Student: The target is a DUF5626 domain-containing protein from Levilactobacillus, and the site spans several of its strands and loops. The binder is an 80-residue minibinder.

Target: MPTTASAASWHKGTPKALRGSWKRSYKQNGAKQTIHFKVTAKSIAEYRTGWASTNLTNVKYQKVSAGTYKLKGTYHNGNLTKKNSHMKIKKSHGKVTYKFSWSSSYSYLGWYHK

Starting binder: VKVEGDTLTIDINEKFSAKVEAEATKAYRKLPEPNKKGKKIKIKLKDGEELEMSYDPSKSAAENLRQFLKSLRSVMEQMQ

The two are predicted to dock like this:
């Protein structure tokens, strides 16, 4: 089947292919920092020690192409919220990356692995 | 950082720093009384995006301010 034209509707929840716990590590001031990116059936969370957690709730998604998904929902970052937030998630070679639609030219946060 | 009524406007292209923290603190303190029922504080980002800030009345004013600053730091990093 070629590229499907049926991606016009939004599916409730998150894509099964993205579900799980993903992580990315780096050093900051000589100490290891790990950013966690967790996708459940109904939500997405990103968190690391010492920072406010980011959550997307009331999630719906569309598959854009192989490995690429658009998602929408309510953004939470600590006590800040934004309804009708959009993000894209890409999965490639067993890793995932994402960006929110409001990110400027710096939107690439790196790749997360299991 | 600028306050008009219940709206706080922040330039998200700046890196979170001690200067940004001090300005955000001053601006936060100018916002309407946080315990007014039904009132929400809006955070407008310079690129036109808008966030809503909640207030937890079970926490002290200082704790609410600390949470705001922690969230703002996190949001500003995500938009770099």
């Amino acid at each position: 089947m070629p590229t499907t034209a049926s991606a016009a509707s939004w599916h409730k929840g998150t894509p099964k292919a993205l579900r799980g716990s993903w992580k990315r590590s780096y050093k900051q001031n000589g100490a290891k920092q790990t950013i966690h990116f967790k996708v459940t059936a109904k939500s997405i969370a990103e968190y690391r020690t010492g920072w406010a957690s980011t959550n997307l709730t009331n999630v719906k998604y569309q598959k854009v192409s192989a490995g690429t998904y658009k998602l929408k929902g309510t953004y939470h970052n600590g006590n800040l919220t934004k309804k009708n937030s959009h993000m894209k998630i890409k999965k490639s070679h067993g890793k995932v990356t994402y960006k929110f639609s409001w990110s400027s030219s710096y939107s690439y946060l790196g790749w997360y692995h299991k | 950082v600028k306050v008009e009524g219940d709206t706080l406007t922040i330039d998200i292209n700046e890196k979170f720093s001690a200067k940004v923290e001090a300005e955000a603190t001053k601006a936060y303190r100018k916002l309407p009384e946080p315990n007014k029922k039904g009132k929400k504080i809006k955070i407008k980002l310079k690129d036109g995006e808008e966030l809503e800030m909640s207030y937890d009345p079970s926490k002290s004013a200082a704790e609410n301010l600390r949470q705001f600053l922690k969230s703002l730091r996190s949001v500003m990093e995500q938009m770099q």

Tutor: Every structure and binding effect here is inferred by computation, not observed. Each round alters the incumbent, the best design so far, and substitutions always refer to the binder.

Student: Round 1 makes L45P, E49D and S74N. Loop residue L45 has no steady contact, E49 salt-bridges target K82 and touches W102, and S74 hydrogen-bonds to target N77. Does the variant bind more tightly?

Tutor: No; predicted binding is weaker. D49 keeps the bridge but loses target W102, N74 adds bonds to target A52 and T54, and binder L51 leaves target L80. No single substitution can be blamed.

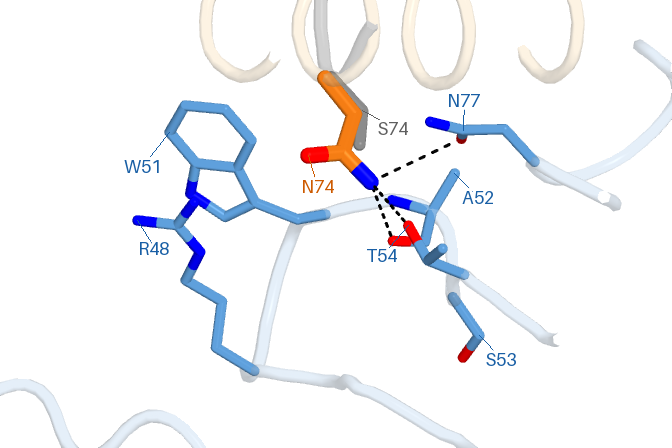
S74N near target W51, A52, T54 and N77, with the old side chain gray, the new orange and target residues blue. Here and below, any dashes link polar atoms that lie close in one sampled model; the discussion ignores those that don't recur across predictions.

Student: Round 2 makes E50W, L51H, Q78D and Q80Y. L51 rests against target Y75, L80 and K82, Q78 hydrogen-bonds to target T54 and Y75, and the others only graze the target. Keep or drop?

Tutor: Drop it; predicted binding suffers greatly. No reliable pose emerges, so the cause is unclear.

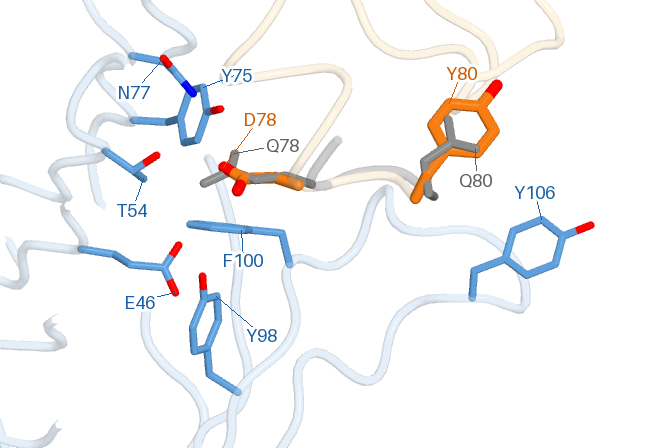
Q78D and Q80Y, laid onto the earlier pose, near target E46, T54 and Y75.

Student: Round 3 makes E50D, E52H and M53G in strand 4. E50 grazes target K82, E52 pairs backbones with target T81, and M53 touches target L80. Does binding survive intact?

Tutor: Yes, it is predicted to be about the same, and the incumbent stays. G53 makes little contact, but H52 keeps the pairing, which needs no particular side chain.

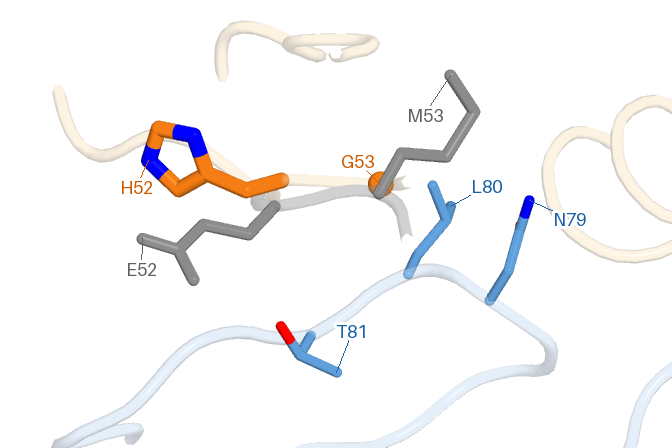
E52H and M53G beside target N79, L80 and T81.

Student: Round 4 makes V75L in helix 2, where valine touches target N77. How would you characterise the outcome?

Tutor: Improved predicted binding, making this the incumbent. L75 reaches target Y75 and W102; the longer hydrophobic side chain probably fits better against those rings.

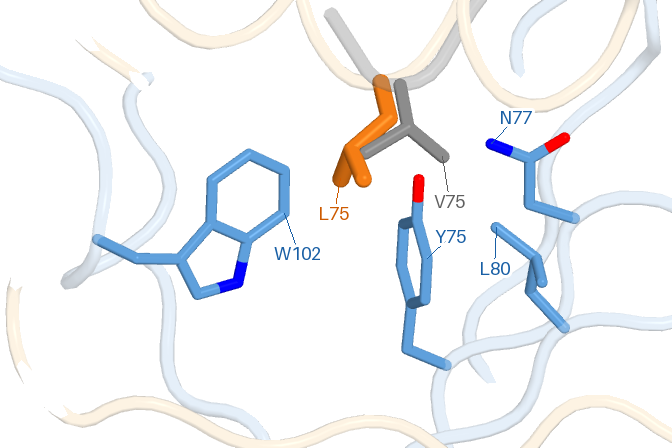
V75L among target Y75, N77, L80 and W102.

Student: Round 5 makes E52Q, Q67Y, S74Y and M79H. The old residues contact target T81, N79, A52 and W102, respectively. Is binding tighter than the incumbent's?

Tutor: No; it is predicted to be far weaker, with no dependable pose. Added rings may crowd helix 2's contact face, but that is conjecture.

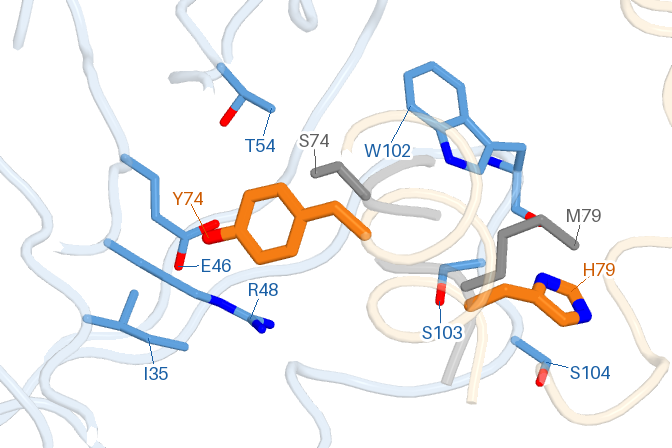
S74Y and M79H with target R48, T54 and W102.

Student: Round 6 makes D47N, M53F and S74N. D47 grazes target W102, M53 touches target L80, and S74 bonds to target A52's backbone. Would you keep it?

Tutor: Keep it; modelled binding improves. F53 covers target N79 and L80, while N74 hydrogen-bonds to target A52, T54 and N77. An amide, both donor and acceptor, plausibly suits this polar patch, but S74N also featured in round 1, so credit belongs to the set.

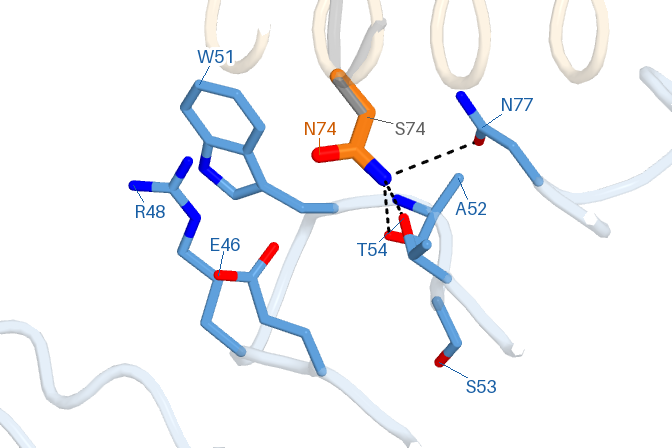
S74N beside target W51, A52, T54 and N77.

Student: Round 7 makes K19S, P32L, E49D and A61D. Only E49 has steady contacts, bridging to target K82 and bonding to S101. Does binding hold up?

Tutor: Yes, and it is predicted to improve, so all four carry forward. D49 keeps both links and touches target W102, and binder N47 gains a bond to target S101. The shorter acid may draw the loop closer, though its effect is not isolated.

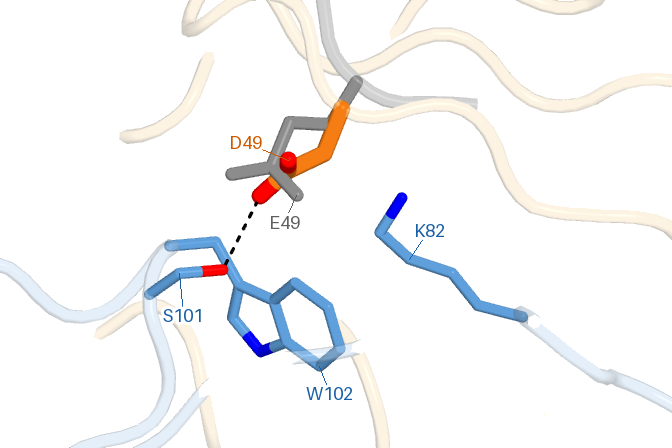
E49D with target K82, S101 and W102.

Student: Round 8 makes Q78F. This helix 2 glutamine hydrogen-bonds to target E46, T54 and Y75. What is the outcome?

Tutor: Severely impaired binding, by prediction. F78 lies against target R48 and Y98 instead. Its ring cannot replace the amide's hydrogen bonds, which likely explains the loss.

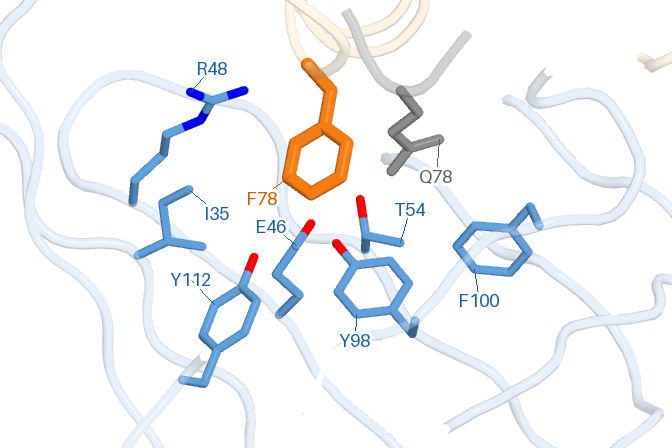
Q78F among target E46, R48, T54 and Y98.

Student: Round 9 makes E52R, at the backbone pairing with target T81. Does it bind more tightly?

Tutor: No; computed binding is weaker. The pairing persists, but binder N47, D49 and L51 lose contacts with target S101 or W102. Local contacts don't explain why.

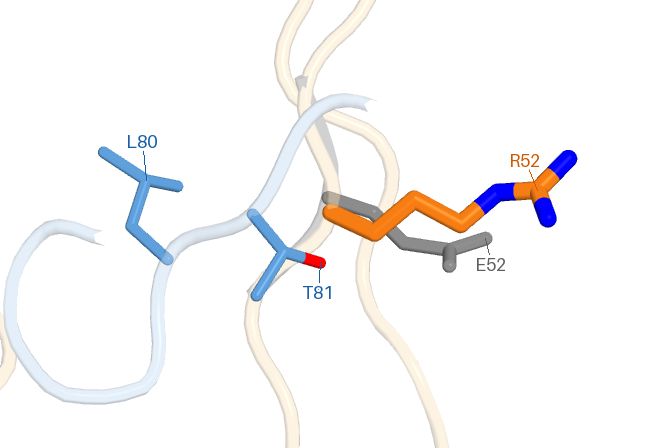
E52R beside target L80 and T81.

Student: Round 10 makes L45D, where leucine now rests on target W102. Keep or drop?

Tutor: Drop it; predicted binding suffers badly. D45 hardly reaches that tryptophan, and binder N47 loses its hold on target S101 and W102. A charge probably sits poorly beside this ring.

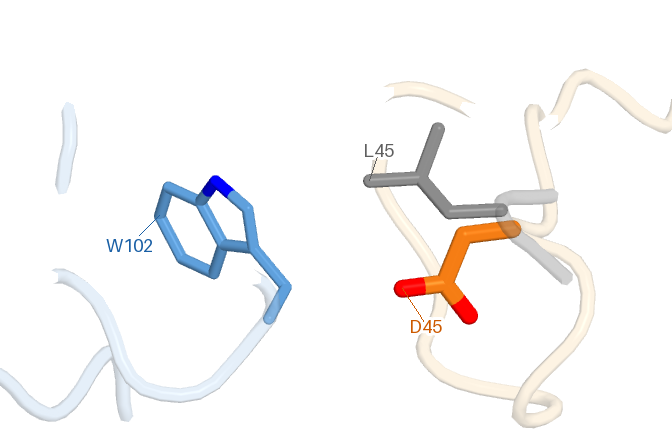
L45D beside target W102.

Student: Round 11 makes N47V. The loop asparagine bonds to target S101's backbone and touches W102. Does binding survive intact?

Tutor: No, it weakens in the prediction. V47 still touches target W102, but its side chain cannot hydrogen-bond, and binder D49 also loses target S101, suggesting a looser loop.

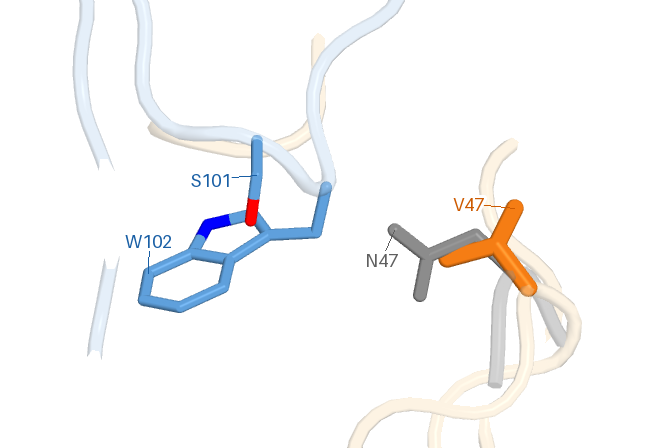
N47V with target S101 and W102.

Student: Round 12 makes K39I, K42I and L45P. The strand 3 lysines lack steady contacts; L45 touches target W102. How does binding fare?

Tutor: It is predicted to improve, giving a new incumbent. P45 leaves the interface, while binder I43 shifts from target L80 to W102. That repacking may help, though the cause is uncertain. All of round 1's substitutions are now present, so context appears to matter.

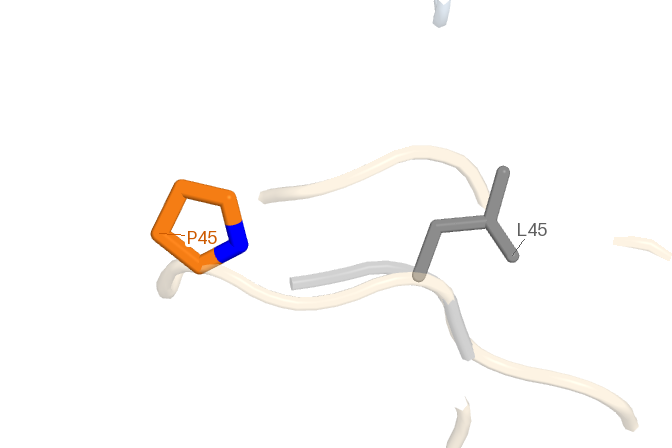
L45P, with the old binder laid onto the new pose.

Student: Round 13 makes I12L, D49E and R66K. I12 and D49 touch target W102, D49 also bonds to target S101, and R66 has no steady partner. Is binding tighter?

Tutor: No; it is expected to be weaker. E49 gains a salt bridge to target K82, but binder positions 12, 43 and 79 lose target W102. That may outweigh its new contacts with binder P45 and K46.

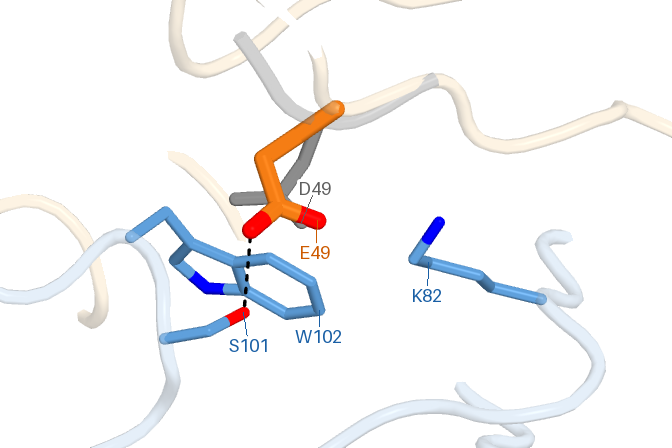
D49E with target K82, S101 and W102.

Student: Round 14 makes I43Y in strand 3, where isoleucine meets target W102. Would you keep it?

Tutor: Drop it; modelled binding suffers greatly. Y43 still meets the tryptophan, so contacts explain little; the larger, more polar ring may fit poorly.

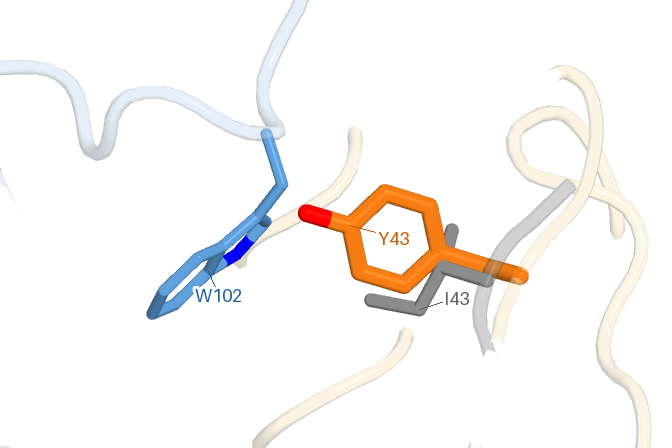
I43Y beside target W102.

Student: Round 15 makes F53M, S71T, E77D and Q78M. F53 covers target N79 and L80, S71 bonds to target N77, E77 touches target W51 and Y108, and Q78 bonds to target E46, T54 and Y75. Does binding survive?

Tutor: No, it is predicted to weaken sharply, leaving no trustworthy pose. Losing the glutamine's amide would fit round 8, but the other substitutions may contribute.

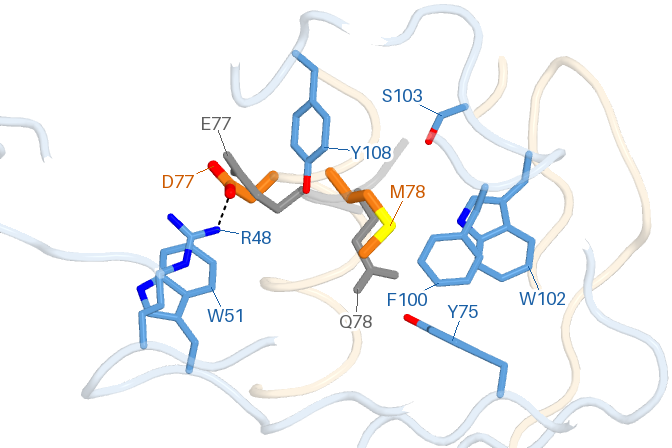
Q78M and E77D near target W51, Y75, F100 and Y108.

Student: Round 16 makes L8V, S58N, K59Q and Q78F. Only Q78, with its hydrogen bonds, steadily engages the target. How would you characterise this one?

Tutor: Greatly impaired predicted binding. F78 meets target I35 and R48, and binder N74 loses its bond to target T54. A broken polar network is again the likely cause.

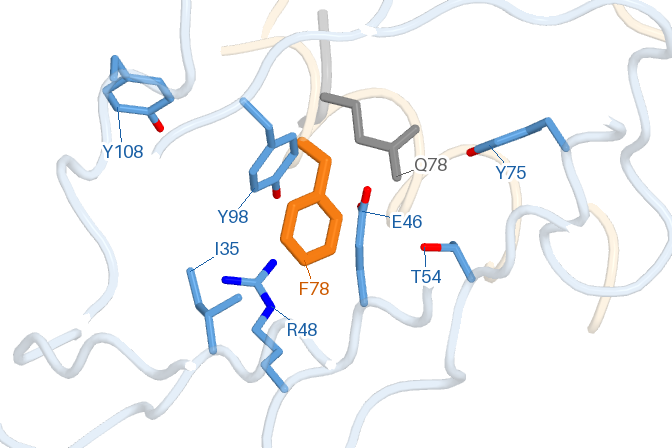
Q78F among target I35, E46, R48 and T54.

Student: Round 17 makes I43V, L51I and K70W. I43 touches target W102, L51 touches target Y75, L80, K82 and W102, and K70 lies on target W51 and A52. Does it bind more tightly?

Tutor: No; predicted binding is weaker. W70 adds target G50, but V43 scarcely reaches target W102, and I51 loses target Y75 and L80. Thinner hydrophobic packing may be responsible.

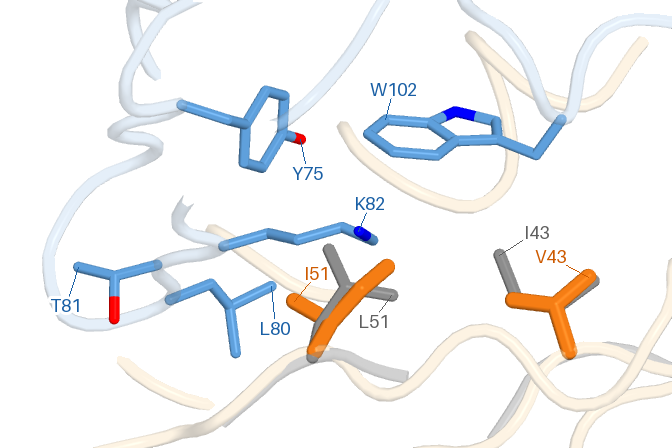
L51I and I43V near target Y75, L80, K82 and W102.

Student: Which design is best overall?

Tutor: The one from round 12, predicted to bind far better than the start, with a confidently modelled interface. It carries K19S, P32L, K39I, K42I, L45P, D47N, E49D, M53F, A61D, S74N and V75L.

Final binder: VKVEGDTLTIDINEKFSASVEAEATKAYRKLLEPNKKGIKIIIKPKNGDELEFSYDPSKSDAENLRQFLKSLRNLMEQMQ

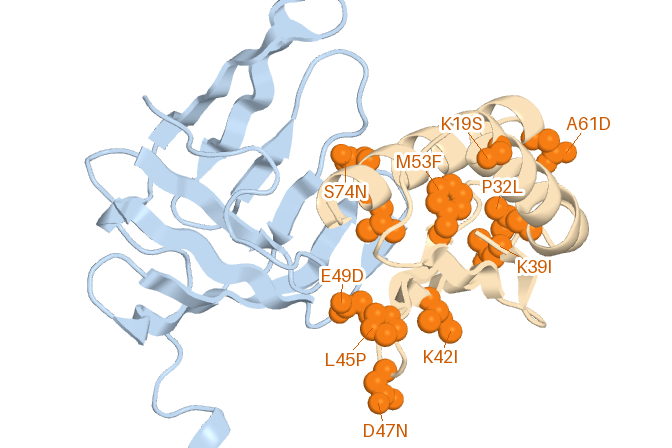
The final complex, with the target pale blue, the binder pale orange and side chains that differ from the start as orange spheres.

Student: What does this target want from a binder?

Tutor: The predictions favor well-fitted hydrophobic side chains around target Y75, L80 and W102, supplied by binder I12, I43, L51, F53, L75 and M79. Of these, only L75 is shown to bring a gain on its own. They favor amides at binder 74 and 78 for the polar patch of target E46, T54, Y75 and N77. Binder 52 and 54 pair backbones with target T81 and N79, binder S71 bonds to target N77, and binder K70, R73 and E77 lie against target W51. Near target S101, small polar residues, binder N47 and D49, are favored.

They disfavor replacing binder Q78, especially with phenylalanine, and placing tyrosine at 43 or aspartate at 45. Valine at 47 and arginine at 52 carry smaller predicted costs.